# Tuning an antibody Fv against a CO dehydrogenase flavoprotein domain

The target is a CO dehydrogenase flavoprotein C-terminal domain-containing protein from Actinomycetes.

Target sequence: MRDRQSYQFALASAAVALDIVAGTIRGARVAVGGVATVPWRLPAVERELQGRPIDAGLFRRAGELSVAGAQPLRENGFKVELLQRTVERQLATVAAMP

Starting Fv, numbered sequentially along each chain: VH: QVQLVQSGAEVKKPGESVKVSCKASGYTFTFYYIHWVRQAPGQGLEWMGWIDPDDGETQYNEKFKGRVTITADKSTSTAYMELSSLRSEDTAVYYCARGKNILDYWGQGTTVTVSS VL: DIQMTQSPSSLSASVGDRVTITCKASQNIDYDLAWYQQKPGKAPKLLISSASNLQSGVPSRFSGSGSGTDFTLTISSLQPEDFATYFCQQYQSDPLTFGQGTKVEIK

Backbone model:
Amino acid sequence: MRDRQSYQFALASAAVALDIVAGTIRGARVAVGGVATVPWRLPAVERELQGRPIDAGLFRRAGELSVAGAQPLRENGFKVELLQRTVERQLATVAAMP
Amino acid sequence: QVQLVQSGAEVKKPGESVKVSCKASGYTFTFYYIHWVRQAPGQGLEWMGWIDPDDGETQYNEKFKGRVTITADKSTSTAYMELSSLRSEDTAVYYCARGKNILDYWGQGTTVTVSS
Amino acid sequence: DIQMTQSPSSLSASVGDRVTITCKASQNIDYDLAWYQQKPGKAPKLLISSASNLQSGVPSRFSGSGSGTDFTLTISSLQPEDFATYFCQQYQSDPLTFGQGTKVEIK
Repeated sequence: MRDRQSYQFALASAAVALDIVAGTIRGARVAVGGVATVPWRLPAVERELQGRPIDAGLFRRAGELSVAGAQPLRENGFKVELLQRTVERQLATVAAMP
Repeated sequence: QVQLVQSGAEVKKPGESVKVSCKASGYTFTFYYIHWVRQAPGQGLEWMGWIDPDDGETQYNEKFKGRVTITADKSTSTAYMELSSLRSEDTAVYYCARGKNILDYWGQGTTVTVSS
Repeated sequence: DIQMTQSPSSLSASVGDRVTITCKASQNIDYDLAWYQQKPGKAPKLLISSASNLQSGVPSRFSGSGSGTDFTLTISSLQPEDFATYFCQQYQSDPLTFGQGTKVEIK
């Protein structure tokens, strides 16, 4: 019988909502899942985004900030990098929505 | 659209407390902090603190040494600022404003006059 | 706490003048600076975020520049509706702090 845990993806998810006016981020809600039993809200990321124009570099830095001070998960550090890239990608995706 | 409407002017004596309300509309109340900023006559702007209405977390300017309390009621989309142990120096216009770091919409202001 | 110092405290200018207001932070705040306009009896209005990012609906004669500790608001050709008090605000860290204001008056 196969161990279910050996087949589980290390999933990370980001829930992002942006309020954008004329290319400027006026507000953001950013939370991550798959790293704890409840979603982690990321107020530092939310505060970093406000008042800035939409920019891929900003979203990369927001991803970096989302994992600042995080220790690698017990299995390895791939969950930290996955989380960082998930936040970056979701911000870019939401920012591109009409 | 986005609107912050504050309670009316107050006249108080030294030592009393004042509670100012700020009703938000036109946006999701829990999406933004509510800040309180005051302005004494002919003076600049002084930040008092913020509340995150989503979880009730607050941050205060230490200059008020625990005299300020900021609360929010999600069910009515209303924030409150209470300032206790009033002094004549607390005479000012008190604004609520929406934002995380920058303050993009402001209430009309509430004049609080503290006189003996 | 980060102190914000504006210069000048007031100035008199004529319609059509170029106006420059400076704001100096007591420590590095990167680009975390906003500018507000306040007319008598009114709440402040946000003009600029991130030192240079002009807000929607703000006339293009307004511009902001600077980073680190030194910032400038420029009005390229002053109009009658621009006579007001202007404030800078840092948002690098709490407590949020404002400059003391610069009053722009008609000459």

All structures and binding effects here come from computation rather than measurement.

## Trial 1

Does the variant with heavy-chain Tyr33Trp + Lys100Met and light-chain Gln92Leu bind less well than the starting design? No, it is predicted to bind better, and it becomes the working design.

Heavy-chain Lys100 forms a salt bridge with target Glu46 but sits near the like-charged Arg41. Methionine gives up both interactions, keeps the backbone hydrogen bonds to Arg47 and Gln50, and packs against Arg29, Arg47 and Gln50. Heavy-chain Trp33 rests on target Arg47, which the tyrosine only grazed. Light-chain position 92 makes no steady contact either way. Neutral packing plausibly suits this arginine-rich surface, though no single mutation can claim the gain.

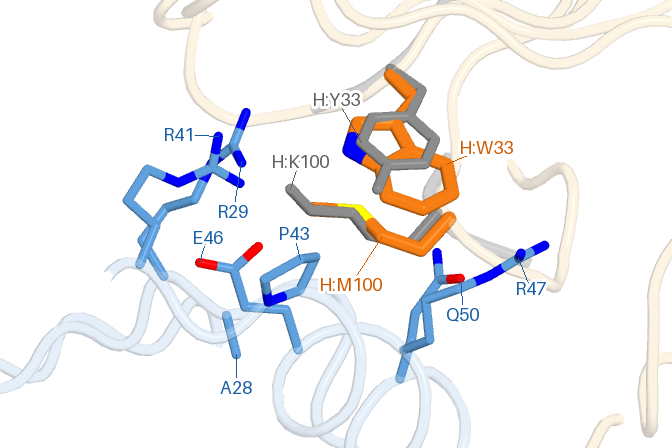
Heavy-chain Lys100Met + Tyr33Trp near target Arg41, Glu46, Arg47 and Gln50, with old side chains gray, new ones orange and target residues blue. Throughout, dashed lines are the polar contacts of just the one model drawn; the discussion ignores those that don't recur across predictions.

## Trial 2

What does heavy-chain Tyr32Asn + Ile102Phe do to binding strength? Predicted strength falls sharply.

Heavy-chain Tyr32 hydrogen-bonds to target Asp19 and lies against Arg26 and Gly27, while heavy-chain Ile102 fits against Gln50 and Gly51. Asparagine may be too short for the first job and phenylalanine too bulky for the second. The variant cannot be placed reliably on the target, so both ideas remain guesses.

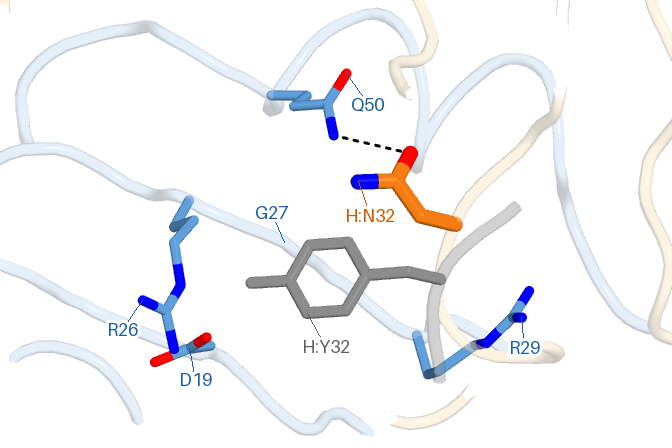
Heavy-chain Tyr32Asn near target Asp19, Arg26 and Gly27.

## Trial 3

Is the heavy-chain Phe31Leu variant a stronger binder? No, it is predicted to be weaker.

The CDR-H1 phenylalanine spreads across target Ala17, Leu18, Asp19, Gly27, Ala28 and Arg29, and its backbone hydrogen-bonds to Arg29. Leucine retains only the packing on Arg29. It seems to surrender the ring's broad coverage without offering a polar interaction in return.

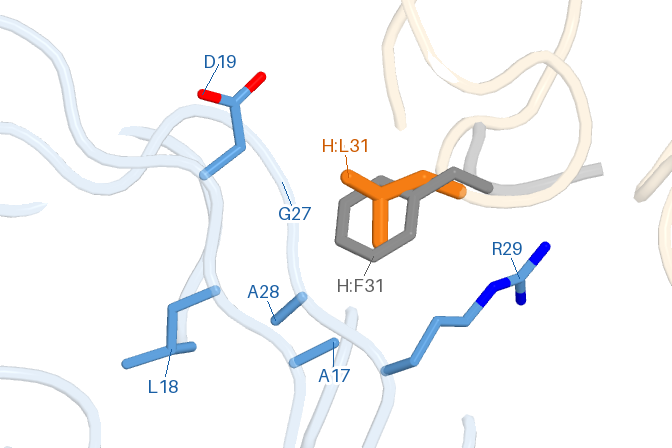
Heavy-chain Phe31Leu beside target Ala17 to Asp19 and Gly27 to Arg29.

## Trial 4

Does light-chain Tyr91Met leave binding intact? Yes, and it improves predicted binding, so it joins the working design.

The CDR-L3 tyrosine only brushes target Gln50, whereas methionine packs against Gly51. Glycine leaves the backbone exposed, and a flexible side chain may settle there more easily than a rigid ring. Heavy-chain Met100 also trades its contact with target Arg29 for one with Glu46.

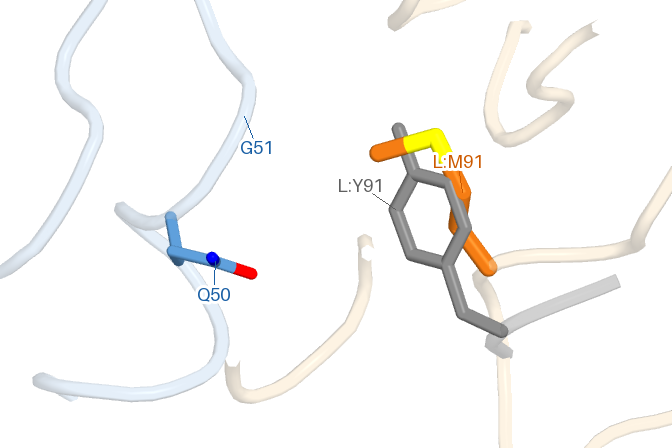
Light-chain Tyr91Met near target Gln50 and Gly51.

## Trial 5

Is this binder improved by heavy-chain Phe31Asn and light-chain Asn53Phe? It appears so in the prediction, and both mutations are carried forward.

Heavy-chain Asn31 loses the ring's wide footprint but packs on target Arg29 and hydrogen-bonds to it, as a leucine side chain cannot. Heavy-chain Asp54 takes over from Asp52 in a salt bridge to that arginine. In CDR-L2, position 53 exchanges a hydrogen bond to target Thr24 for packing on Pro53, a natural partner for an aromatic ring, and light-chain Gln55 picks up Thr24. Either mutation, or both, could explain the gain.

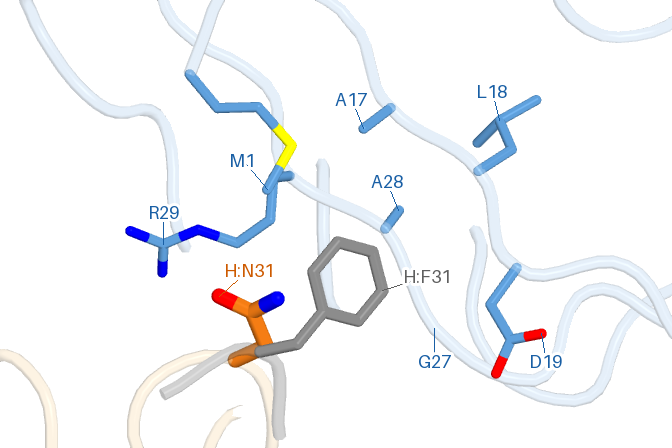
Heavy-chain Phe31Asn near target Asp19, Gly27 and Arg29.

## Trial 6

Would heavy-chain Asp55Asn and light-chain Tyr31Arg + Phe53His disrupt binding? No, modelled binding looks undisturbed, but with no gain the working design stays.

Heavy-chain position 55 only skims target Arg41 as either residue, and light-chain position 31 has no steady partner. Light-chain His53 touches target Pro53 more lightly than phenylalanine does, without an evident net cost.

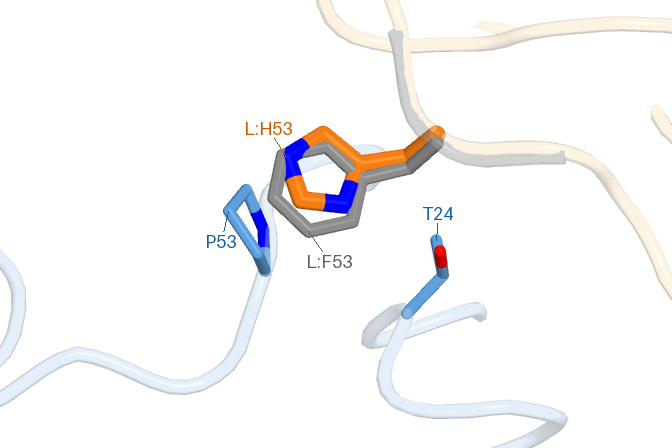
Light-chain Phe53His near target Thr24 and Pro53.

## Trial 7

Does the heavy-chain Asn101Leu + Asp104Trp variant bind less well than the working design? Yes, it is predicted to bind far less well.

In CDR-H3, Asn101 hydrogen-bonds to target Arg47 and Gln50, and Asp104 forms a salt bridge with Arg26. Leucine cannot make side-chain hydrogen bonds, and tryptophan has no charge. No dependable pose emerges, but the loss of these polar anchors is a likely cause.

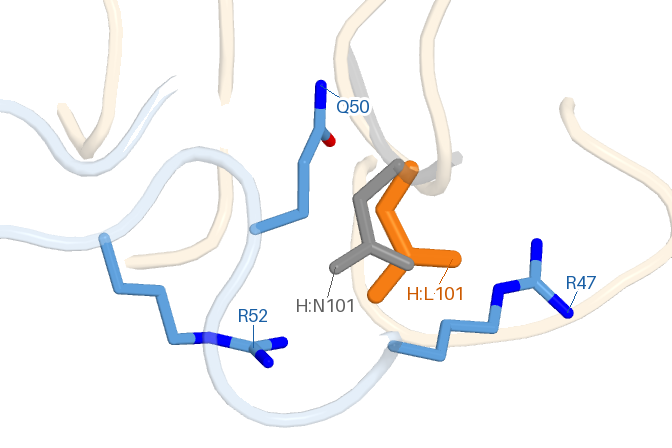
Heavy-chain Asn101Leu, laid onto the earlier design's pose, near target Arg47, Gln50 and Arg52.

## Trial 8

How do heavy-chain Asn31Pro and light-chain Asp32Glu + Ser50Gln affect binding strength? Computed strength decreases.

Proline loses the asparagine's hydrogen bond to target Arg29, and the backbone of neighboring heavy-chain Thr30 lets go of that arginine too. Light-chain Gln50 packs on target Arg52 and Pro53 but drops the serine's hydrogen bond to the Gly51 backbone. Light-chain Glu32 preserves the salt bridge to Arg52, so the missing hydrogen bonds are the likelier explanation.

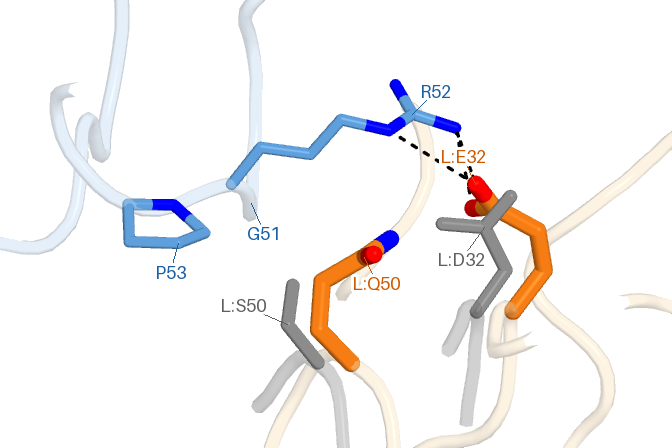
Light-chain Ser50Gln + Asp32Glu beside target Gly51, Arg52 and Pro53.

## Trial 9

Do heavy-chain Tyr32Leu + Met100Gly and light-chain Ser56Thr make a stronger binder? No, the prediction is a much weaker one, with no credible pose.

Leucine lacks the tyrosine's hydroxyl for target Asp19. Glycine removes the side chain that packs on target Glu46, Arg47 and Gln50, and may loosen CDR-H3. Light-chain Ser56 lies at the fringe of the interface, so suspicion falls mainly on the heavy-chain pair.

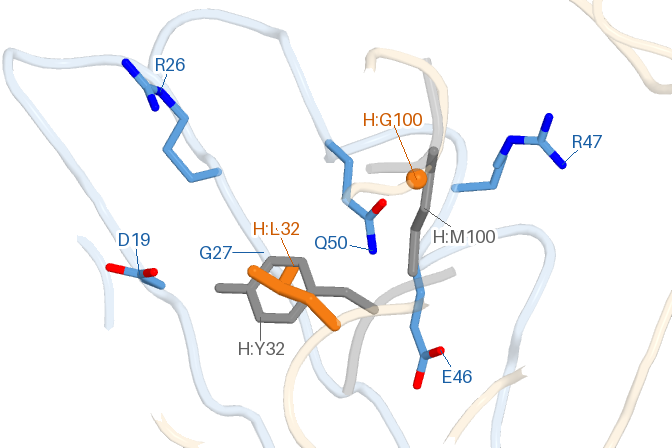
Heavy-chain Met100Gly + Tyr32Leu near target Asp19, Arg26, Glu46, Arg47 and Gln50.

## Trial 10

Does binding survive heavy-chain Asp55Tyr and light-chain Ser56Asn + Leu96Asp intact? No, predicted binding is impaired.

Heavy-chain Tyr55 adds packing on target Arg41 and Pro43, and light-chain Asn56 adds packing on Val21. Light-chain position 96 just grazes Arg47 before and after. These contacts do not explain the decline. One possibility is that aspartate is uncomfortable at position 96, near where the antibody's chains meet.

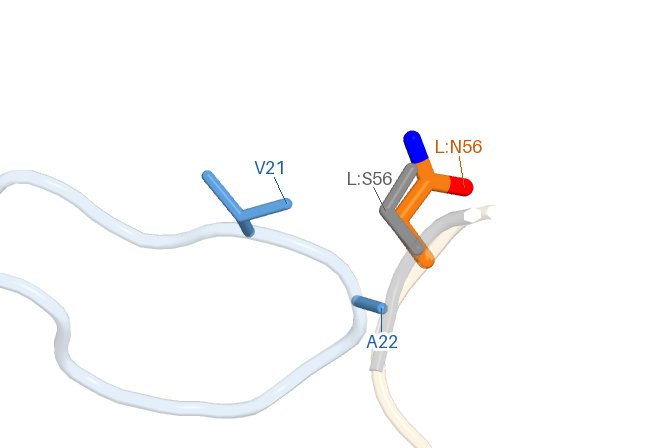
Light-chain Ser56Asn near target Val21 and Ala22.

## Trial 11

Do heavy-chain Tyr32His and light-chain Asp32Trp improve this binder? It appears not, as modelled binding worsens.

Histidine still hydrogen-bonds to target Asp19 but no longer packs on Arg26 and Gly27. Tryptophan lies against target Arg52 in place of the aspartate's salt bridge, and heavy-chain Asp54 loses its bridge to Arg29. The new packing apparently fails to repay these losses.

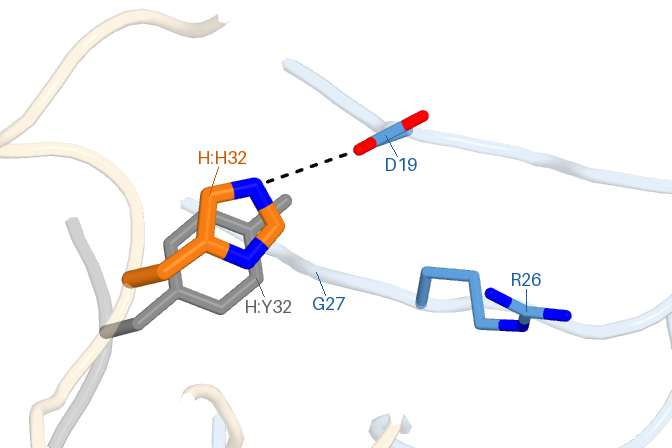
Heavy-chain Tyr32His near target Asp19, Arg26 and Gly27.

## Trial 12

Would light-chain Phe53His + Leu54Ile disrupt binding? No, predicted binding is about the same, and the working design is retained.

Histidine packs on target Pro53 as phenylalanine does, and light-chain position 54 remains in glancing contact with Ala22. Together with trial 6, this suggests that either ring can serve beside the proline.

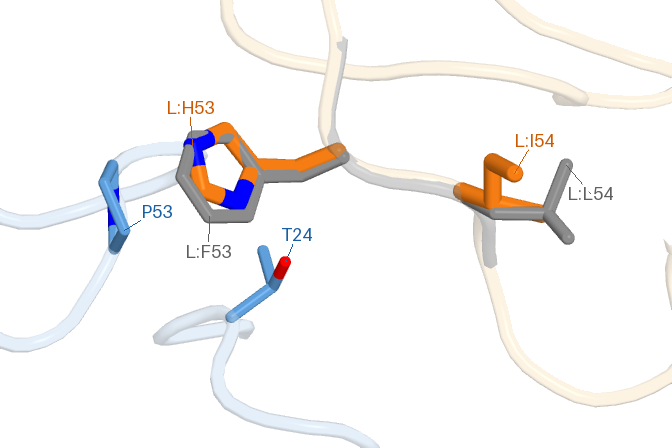
Light-chain Phe53His + Leu54Ile with target Thr24 and Pro53.

## Trial 13

Does the variant with heavy-chain Gly99Asp + Asn101Phe and light-chain Asp94Leu bind less well than the working design? Yes, far less well by prediction.

Target Arg47 stands to lose both its hydrogen bonding with heavy-chain Asn101 and its salt bridge with light-chain Asp94. Aspartate at heavy-chain position 99 may also crowd the loop near target Gln50. The variant's placement is too uncertain to check either idea.

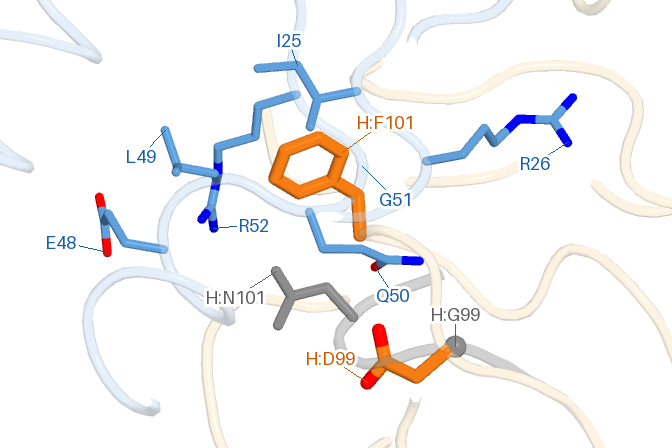
Heavy-chain Asn101Phe + Gly99Asp, laid onto the earlier design's pose, near target Arg26 and Glu48 to Arg52.

## Trial 14

What is the impact of heavy-chain Glu57Asp on binding strength? Computed strength is essentially unaffected, and the mutation is not kept.

This CDR-H2 position has no steady contact with the target as either residue. Shortening the side chain while keeping its charge probably changes little that the target encounters.

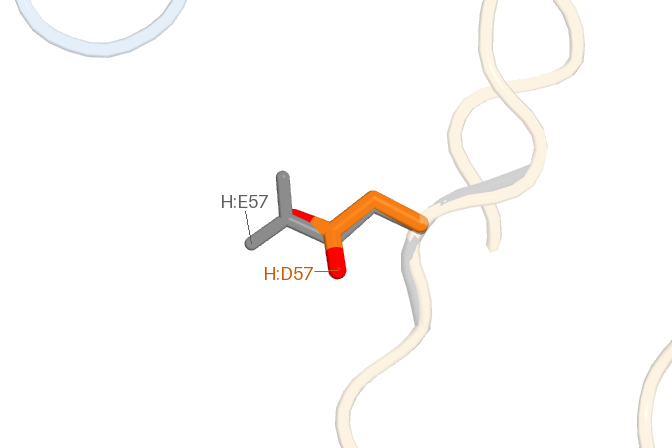
Heavy-chain Glu57Asp, with no target residue close enough to be drawn.

## Trial 15

Is the variant with heavy-chain Asp54Leu + Arg98Phe and light-chain Ser50Pro a stronger binder? No, it is predicted to be far weaker and finds no trustworthy pose.

Leucine cannot replace the aspartate's salt bridges to target Arg29 and Arg41, nor can proline supply the serine's hydrogen bond to Gly51. Removing heavy-chain Arg98 might relieve repulsion from target Arg26, but it could also unsettle the base of CDR-H3. Any benefit is hidden in this combination.

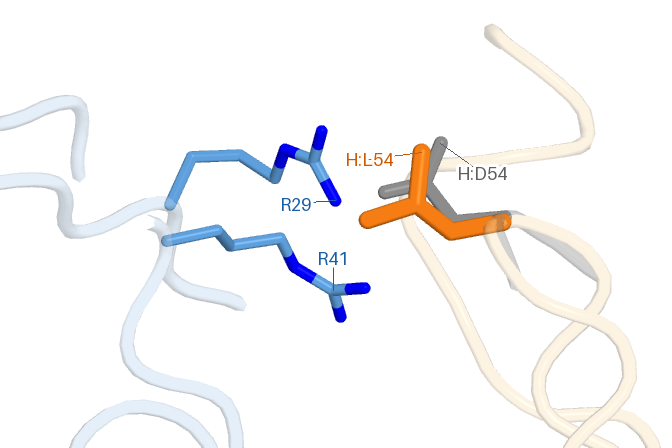
Heavy-chain Asp54Leu, laid onto the earlier design's pose, near target Arg29 and Arg41.

## Trial 16

Do heavy-chain Asn31Phe + Trp33Tyr and light-chain Phe53Asn leave binding intact? No, these returns to starting residues impair predicted binding.

Heavy-chain Phe31 regains its broad footprint, and Tyr33 still packs on target Arg47. Light-chain Asn53 hydrogen-bonds to target Thr24 and Gly51 but leaves Pro53. Meanwhile heavy-chain Asp54 loses its salt bridges to Arg29 and Arg41, although heavy-chain Asp52 picks up Arg29. The recovered contacts seem worth less than those they displace.

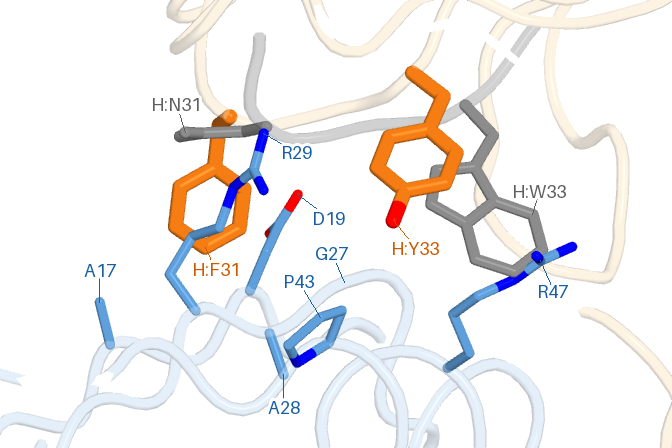
Heavy-chain Asn31Phe + Trp33Tyr near target Ala17, Gly27, Arg29 and Arg47.

## Trial 17

Is this binder improved by heavy-chain Tyr32Asp + Trp33Gln? It appears not, as predicted binding worsens greatly.

Aspartate gains a salt bridge to target Arg26 but forfeits the tyrosine's packing and its hydrogen bond to Asp19. Glutamine scarcely reaches target Arg47, and light-chain Gln55 loses hold of Thr24 and Arg26. Even on this positive surface, a new charge pair seems a poor exchange for the aromatic rings.

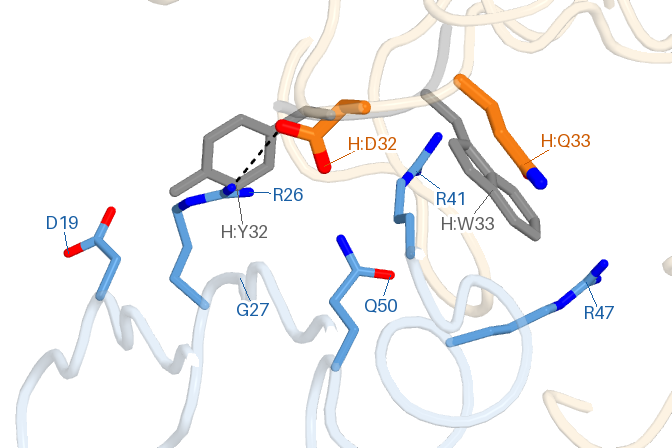
Heavy-chain Tyr32Asp + Trp33Gln near target Asp19, Arg26, Gly27 and Arg47.

## The resulting design and the target's preferences

The best design is the one reached in trial 5, carrying heavy-chain Phe31Asn + Tyr33Trp + Lys100Met and light-chain Asn53Phe + Tyr91Met + Gln92Leu. It is predicted to bind far better than the start, with moderate confidence in the modelled interface.

Final sequence: VH: QVQLVQSGAEVKKPGESVKVSCKASGYTFTNYWIHWVRQAPGQGLEWMGWIDPDDGETQYNEKFKGRVTITADKSTSTAYMELSSLRSEDTAVYYCARGMNILDYWGQGTTVTVSS VL: DIQMTQSPSSLSASVGDRVTITCKASQNIDYDLAWYQQKPGKAPKLLISSASFLQSGVPSRFSGSGSGTDFTLTISSLQPEDFATYFCQQMLSDPLTFGQGTKVEIK

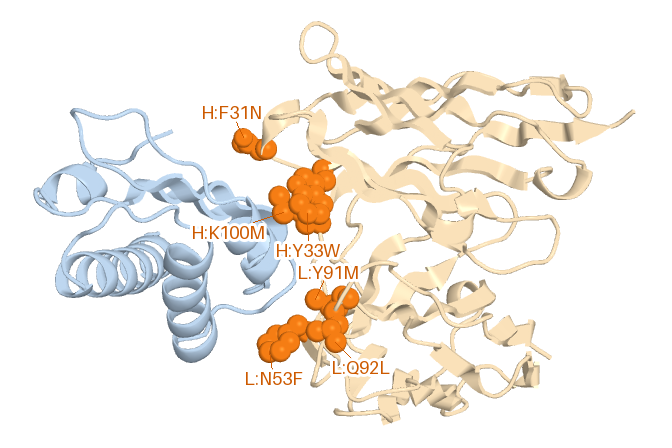
The final complex, with the target pale blue, the binder pale orange and side chains that differ from the start as orange spheres.

The predictions favor meeting the target's arginines with acidic side chains: heavy-chain Asp52 and Asp54 at Arg41, Asp54 also at Arg29, heavy-chain Asp104 at Arg26, light-chain Asp94 at Arg47 and light-chain Asp32 at Arg52. Hydrogen bonds complete the polar network, from heavy-chain Asn31 to Arg29, heavy-chain Asn101 to Arg47 and Gln50, and light-chain Ser50 to the Gly51 backbone.

Between these anchors, they favor neutral side chains that pack closely. Heavy-chain Tyr32 reaches target Asp19 while covering Arg26 and Gly27, and heavy-chain Trp33 and Met100 lie against Arg47. Light-chain Met91, the one gain traced to a single mutation, sits on target Gly51, and a ring at light-chain position 53 suits Pro53.

The predictions argue against leucine at heavy-chain position 31, replacing heavy-chain Tyr32, and exchanging polar anchors for hydrophobic residues, although the last two lessons rest on combined mutations. Conservative changes at the rim appear to offer little either way.